# Nanobody variants against a DUF1579 domain-containing protein

The nanobody covered a patch of β-strands and neighboring loops on its target, a DUF1579 domain-containing protein from Nocardioides. The strands presented aromatic and aliphatic side chains alongside an arginine and a lysine, while the loops added phenylalanines, prolines and several glutamates. Every structure and every effect on binding described here was predicted by computation, and none was measured.

Target sequence: MVDLTALPPGLYRGTVSGEESGDCQCRIEVRRLTEHALSLDYEAVGLDGLQHVEHTIVTSSALHVTAGEFPDVVTFRMSATGQYVADGAPFPMEIHAGWDGGSLTWAWHWAVPGEDLREKSRATTRPVR

Starting nanobody: QLQLVESGGGLVQAGGSLRLSCTASGFSSLMGWFRQGPGKEREFVASITVRGGDTYYADSVKGRFTISRDNAKNTLYLQMNSLKSEDTAVYYCAASFDFRGNPRLSERDVLYWGKGTRVTVSS

A model of the two together, with the target as the first chain:
């Protein structure tokens, strides 16, 4: 299981890709909030100048996510198999996150109810010096 | 559950215009229109992101149809100009979610469908 509370604070840069589009530039700012929590602030800009923004409070067992397109916070809880699974969301969603000491990955998986979840986007980022 | 209610369909002469509306009962981040003509499969028409207002159109309707949204009324519009007989179809409002701000809407990713409104283009 990944421990995102071990992420080094700072700026991460990289690209995000999705099912139906090419890569976008992205950045993630990681800040230590307490001994037990980080903030993970995500921004992506596509070729059309669009900006997607997510703000996440990261604890050892949960992600508390808000994005401009959601009216409320969505909480994702770590599952026994290592994915963060949305609790109480209107449709099935997961966040698949990874940290190997040099690369931070952040992927959204979802589908309409009754379908298998599919990776909709994947950010791959690295710390900036 | 999000509900979508279409209106504005009807009978119109070729070359004419019609405006469809779709009122949503709740939040979504990506909305659009699909249509199904007689004996055909349902096909994409147009879509718009709720944030930013980015649009995407099927080639068959580019330059003739305009999708727009009134965020205060939670209402999606499709302005259809220069109508042709091949535009005859049941038009469905569709809603979904996309964090990337990508206006493209695949049918398999539509979370909520309206019941449809009929448009008939007469010669």
């Amino acid at each position: 299981m990944v421990d995102l509370t071990a992420l080094p604070p700072g700026l991460y840069r990289g690209t995000v890709s999705g099912e139906e589009s090419g890569d976008c530039q992205c950045r993630i700012e990681v800040r230590r909030l307490t001994e037990h929590a980080l903030s993970l602030d995500y921004e992506a800009v596509g070729l059309d100048g669009l900006q997607h923004v997510e703000h996440t409070i990261v604890t050892s067992s949960a992600l508390h996510v808000t994005a401009g397109e959601f009216p409320d916070v969505v909480t994702f809880r770590m599952s026994a198999t290592g994915q963060y699974v949305a609790d109480g969301a209107p449709f099935p969603m997961e966040i698949h996150a990874g940290w190997d000491g040099g690369s931070l990955t952040w992927a959204w998986h979802w589908a309409v109810p009754g379908e298998d979840l599919r990776e909709k986007s994947r950010a791959t980022t690295r710390p900036v010096r | 559950q999000l509900q979508l209610v279409e209106s504005g369909g009807g009978l119109v002469q070729a070359g004419g215009s019609l405006r469809l509306s779709c009122t949503a009962s709740g939040f979504s981040s990506l909305m659009g229109w699909f249509r199904q003509g007689p004996g055909k499969e349902r096909e994409f028409v147009a879509s718009i992101t709720v944030r930013g207002g980015d649009t995407y159109y099927a080639d068959s309707v580019k330059g003739r149809f305009t999708i727009s949204r009134d965020n205060a009324k939670n209402t999606l519009y499709l302005q259809m100009n220069s109508l042709k007989s091949e535009d005859t179809a049941v038009y469905y409002c569709a809603a979904s979610f996309d964090f990337r701000g990508n206006p493209r809407l695949s049918e398999r990713d539509v979370l909520y469908w309206g019941k449809g409104t009929r448009v008939t283009v007469s010669s």

Residues are numbered sequentially along each chain, without an antibody numbering scheme. Each mutant carried a change to the binder and was compared with the working design, the highest-ranked sequence up to that point, from which it was made.

Mutant 1. R108L ranked far lower than the starting design. Binder R108 had formed a salt bridge with target E19 and rested against target R118, even though both arginines are positive. Leucine can offer no such charge pairing, which may explain the drop, but the mutant could not be placed reliably on the target, so its contacts were unknown.

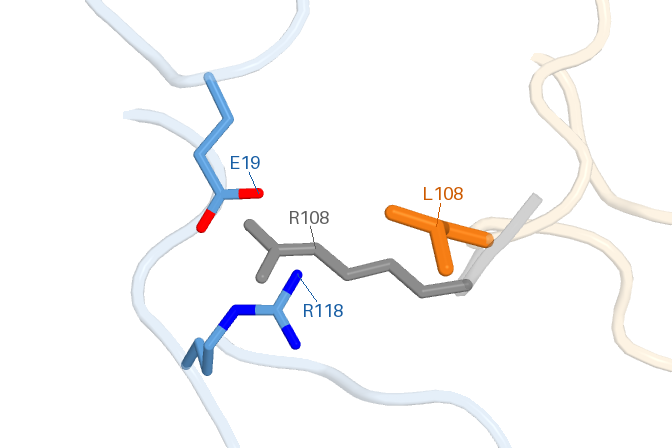
R108L beside target E19 and R118, with the old side chain in gray, the new one in orange and the target's residues in blue. In every panel, a dashed line is a polar contact in that particular model; only those that persist from model to model count as bonds in the text.

Mutant 2. F99L left the ranking about where it was. Like the phenylalanine, the leucine lay against target H52, F70 and W108 and made a hydrogen bond from its backbone to H52. Binder R51 also picked up a contact with target G68. An aromatic ring seemed dispensable at this position, but with no clear gain the change was not kept.

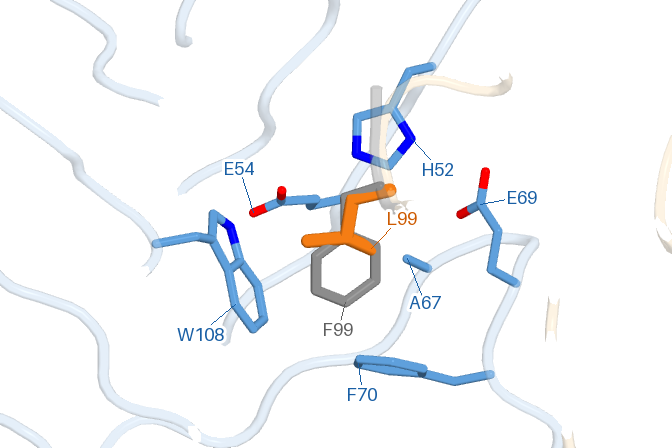
F99L among target H52, E69, F70 and W108.

Mutant 3. F99M ranked roughly level with the working design. Methionine kept the backbone hydrogen bond to target H52 and the contacts with F70 and W108, though it no longer leaned on H52. A flexible nonpolar chain apparently served as well as the ring, and the starting sequence remained the working design.

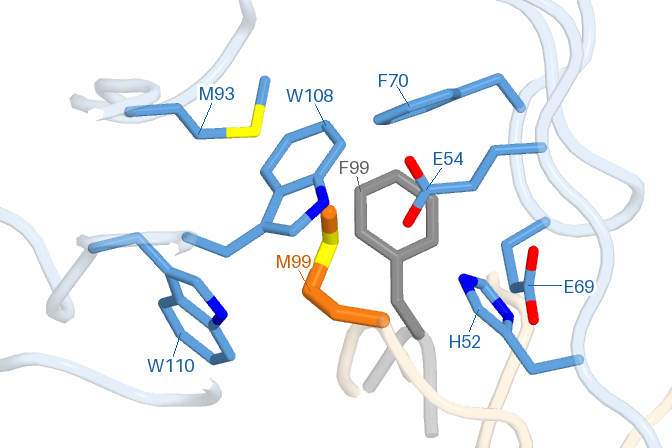
F99M with target H52, F70, M93, W108 and W110.

Mutant 4. With L111R, the binder ranked far lower. Its leucine had nestled among target F91, W110 and V112, a hydrophobic group that offers little compensation for stripping water from a charged side chain. That mismatch was the likely cause, although the prediction gave no dependable arrangement of the complex in which to check it.

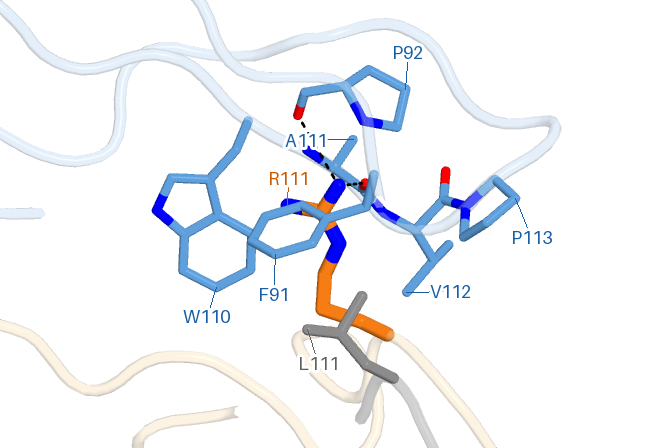
L111R near target F91, W110, V112 and P113.

Mutant 5. D54I ranked higher and became the working design. The aspartate had made no lasting contact with the target, whereas the isoleucine met target D48. Elsewhere, binder R51 reached target L50, binder N102 reached target L47, and the backbones of binder R100 and target L47 formed a hydrogen bond. Removing a negative charge near D48 may have let this stretch of the target settle closer to the nanobody.

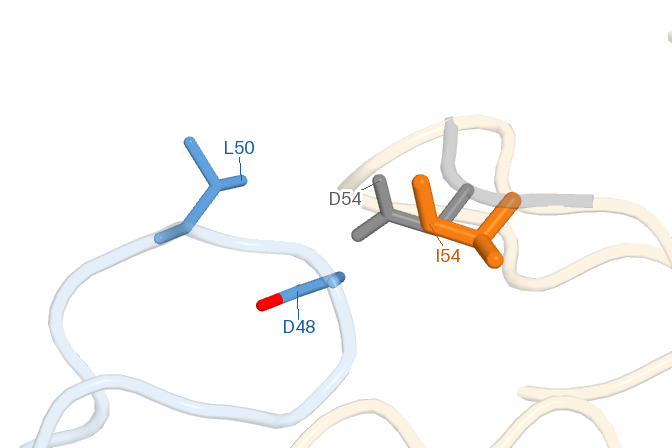
D54I next to target D48 and L50.

Mutant 6. F99L, now made on top of D54I, ranked higher and was carried forward. In this background the phenylalanine had touched only target F70 and W108, while the leucine touched H52, E69 and W108. Binder R51 gained a salt bridge with target E69, and binder R100 a hydrogen bond to the backbone of target V16. Target W110 gained contact with binder F97 and lost it with binder D109. The same change had been neutral in mutant 2, so the value of the smaller side chain seemed to depend on how the rest of the interface sat.

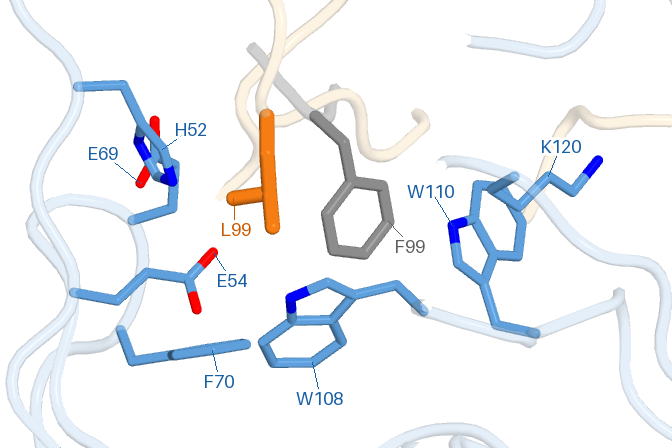
F99L with target H52, E69, F70, W108 and W110.

Mutant 7. R100F ranked higher than the working design. The arginine had stretched along target V16, S17, G18, L47 and S121, with hydrogen bonds to S21 and the backbones of V16, G22 and L47. Phenylalanine gave up those bonds and sat among target V16, E20, S21, Y42, A44, H52 and S121. This partly nonpolar, partly aromatic site plausibly suited a ring, which is also cheaper to bury than a charge. Binder F97 gained contact with target M93, and the backbone of binder L99 bonded to target E20, though binder D98 came close to that same acid. The contacts of binder I54 and N102 with target D48 and L47, respectively, disappeared. The change joined D54I + F99L in the working design.

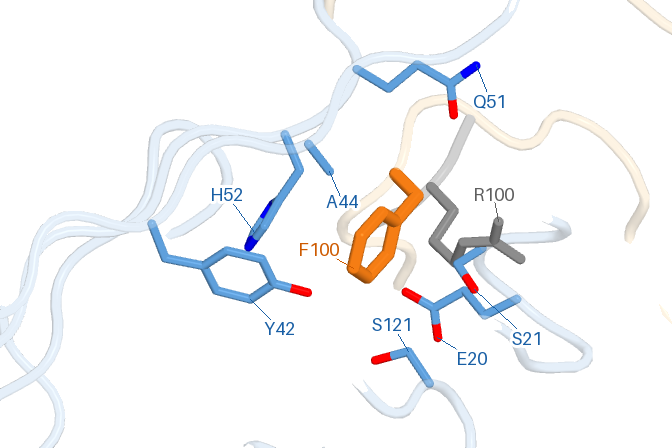
R100F among target E20, S21, Y42, A44, H52 and S121.

Mutant 8. N102G sent the design far lower in the ranking. The binder's asparagine had by now come to lie against target E20, making hydrogen bonds to the backbones of E19 and E20. Glycine held no consistent contact. Binder F97 also lost target M93 and W110, and binder L99 no longer pressed on target H52, although binder F100 gained target L50. Losing the amide and adding flexibility may both have loosened the binder's long third loop, CDR3.

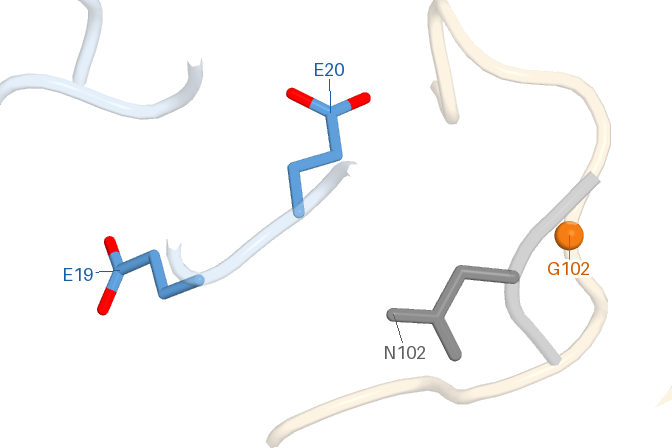
N102G beside target E19 and E20.

Mutant 9. N102D ranked far lower. Aspartate has nearly the shape of asparagine, yet it only grazed target E20 and made neither backbone hydrogen bond. Its charged side chain cannot donate such bonds, and it was probably repelled by target E19 and E20. Binder R108 and D109 also stopped resting against target R118 and W110, respectively, and new contacts made by binder F27, R51 and D98 did not compensate.

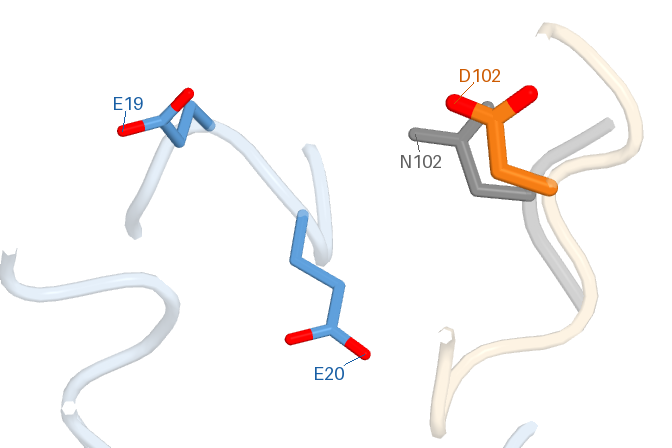
N102D with target E19 and E20.

Mutant 10. With N102A, the design ranked lower. Alanine made only glancing contact with target E20 and L50, and binder F97 lost target M93. The drop was smaller than with glycine or aspartate, perhaps because alanine adds neither great flexibility nor a charge. All three replacements lost the hydrogen bonds to the target backbone, which pointed to the amide as the useful feature.

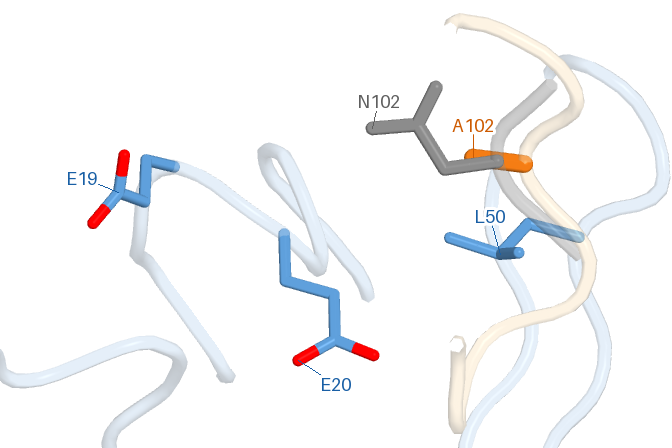
N102A near target E19, E20 and L50.

Mutant 11. S29T ranked lower than the working design. Both serine and threonine lay against target E69. Binder R51 added a close contact with E69, while target E20 gained one with binder D98 and lost one with binder N102. These small shifts did not clearly explain why an extra methyl group was unfavorable.

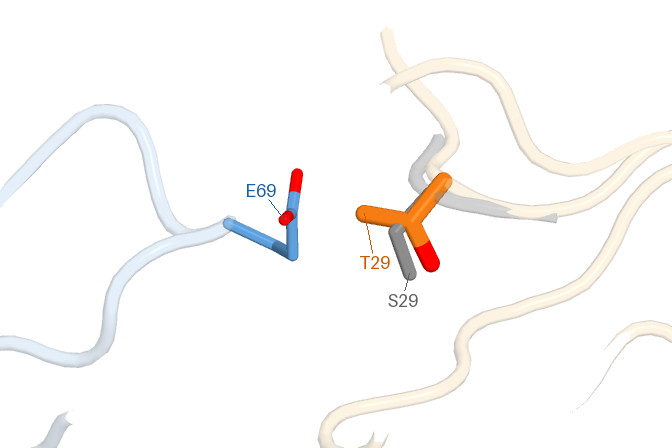
S29T next to target E69.

Mutant 12. L99I placed lower in the ranking. Isoleucine kept the backbone hydrogen bonds to target E20 and H52 and still met F70 and W108, but it traded packing against H52 and E69 for W110. Binder F97 lost target M93 and W110, and binder N102 lost its bond to target E19, while the backbone of binder F100 gained one to target E20. Since phenylalanine, methionine and leucine had all been tolerated earlier, isoleucine's branch next to the backbone may have been the difficulty.

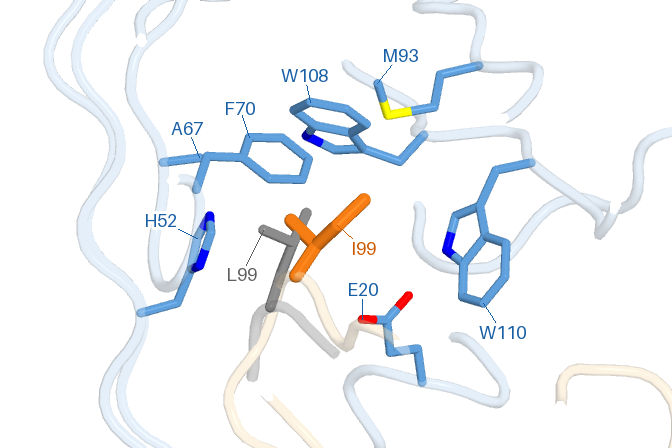
L99I among target E20, H52, F70, W108 and W110.

Mutant 13. R108N ranked lower. The short, neutral asparagine lost the salt bridge to target E19 and the contact with target R118, and merely brushed target V112. Binder R51 gained a contact with target E69. Polarity alone seemed a poor substitute for the arginine's interactions.

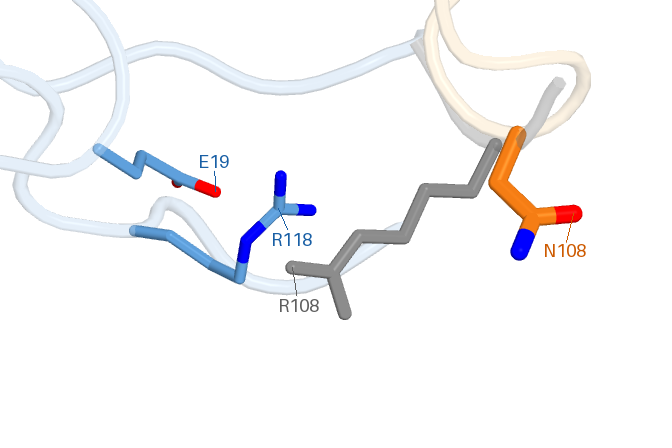
R108N beside target E19 and R118.

Mutant 14. D109G dropped the design far lower. The aspartate had formed salt bridges with target R118 and K120 and touched W110, benefits that apparently outweighed its closeness to the negative target E19. Glycine made only a faint contact with target V112. Binder N102 also lost its hold on target E19 and E20, suggesting that the disturbance spread along the loop. A new hydrogen bond from binder Y112 to the backbone of target P90 did not make up for these losses.

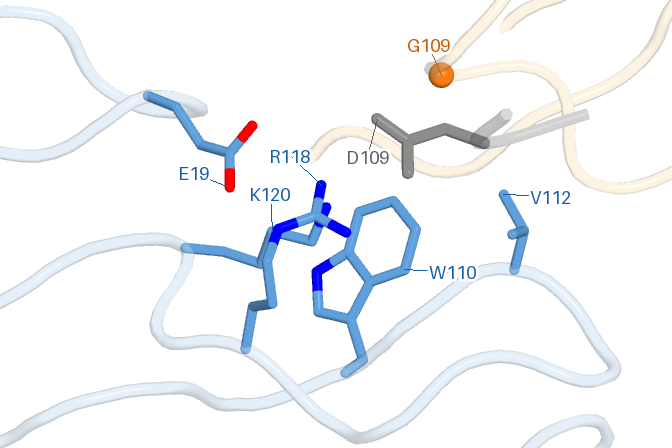
D109G with target E19, W110, V112, R118 and K120.

Mutant 15. G101N ranked about the same as the working design and was not adopted. Glycine had skimmed target Q51, whereas asparagine made a hydrogen bond to the backbone of target G49. Binder F100 added a backbone bond with target Q51, and binder N102 met target L50. The contacts did not explain the lack of gain, though a new hydrogen bond often just replaces one made with water.

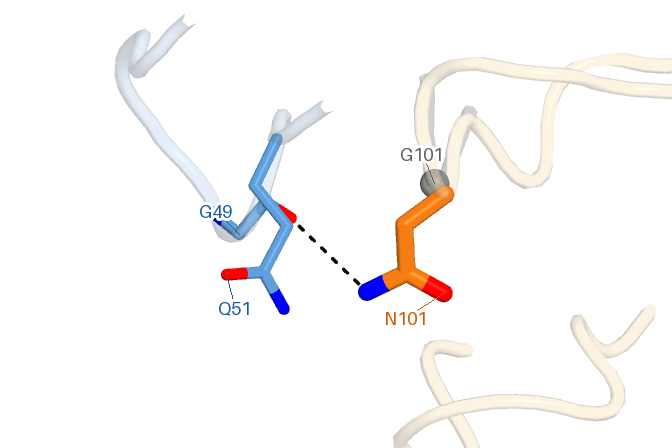
G101N near target G49 and Q51.

Mutant 16. With R108K, the binder ranked lower. Lysine preserved the positive charge but neither paired with target E19 nor lay against R118, making only marginal contact with V112. Binder N102 also lost its bond to target E19 and its packing against E20. Taken with the leucine and asparagine results, this suggested that the position relied on arginine's reach and flat guanidinium group, and that charge alone was insufficient.

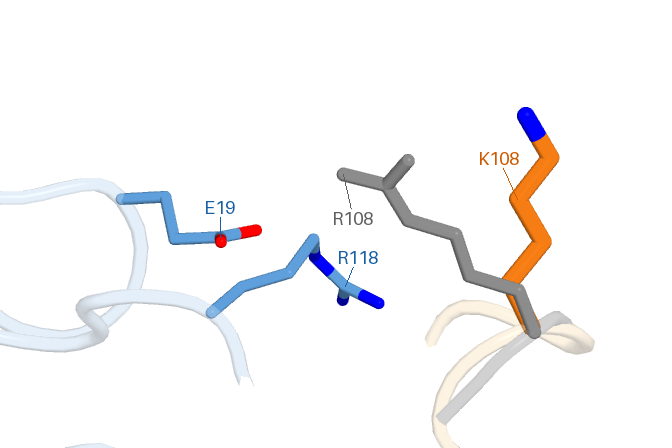
R108K with target E19 and R118.

Mutant 17. F97E ranked far lower. The binder's phenylalanine had been surrounded by target F70, F91, M93 and W110, a cluster well suited to an aromatic ring. With glutamate, the prediction settled on no trustworthy binding position. As in mutant 4, putting a charge against a hydrophobic surface was the probable cause.

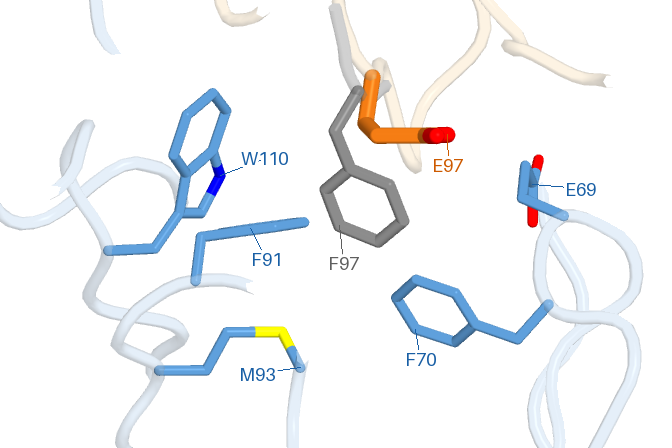
F97E among target F70, F91, M93 and W110.

The best design overall was mutant 7, carrying D54I + F99L + R100F. It ranked far higher than the start, and its interface was predicted with confidence.

Final nanobody: QLQLVESGGGLVQAGGSLRLSCTASGFSSLMGWFRQGPGKEREFVASITVRGGITYYADSVKGRFTISRDNAKNTLYLQMNSLKSEDTAVYYCAASFDLFGNPRLSERDVLYWGKGTRVTVSS

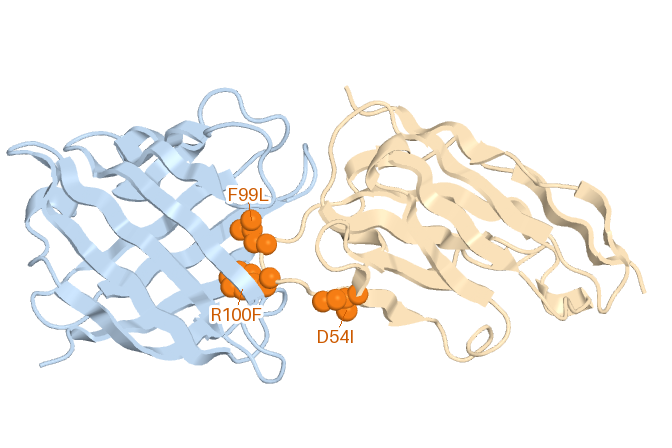
The whole final complex, with the target in pale blue, the binder in pale orange and the side chains that differ from the start as orange spheres.

Against this target, the predictions favored a hydrophobic core supplied by the binder's CDR3. Binder F97 and L111 covered the target surface formed by F70, F91, M93, W110 and V112, and the charged replacement tried at each ranked far lower. Binder position 99 suited a nonpolar side chain against target H52, F70 and W108, with leucine preferred once I54 was present. At binder position 100, phenylalanine was favored over arginine, with its ring beside target V16, Y42 and A44. Outside that loop, isoleucine was favored over aspartate at binder position 54, although its direct contact did not persist.

Around that core, the predictions favored specific polar partners on the binder: the N102 amide for the backbone of target E19 and E20, the R108 guanidinium for target E19, and the D109 carboxylate for target R118 and K120. They argued against glycine at binder positions 102 and 109, and against an acid at 102 beside the target's glutamates. They also disfavored the seemingly conservative S29T, L99I and R108K, so side-chain shape appeared to matter along with chemical class.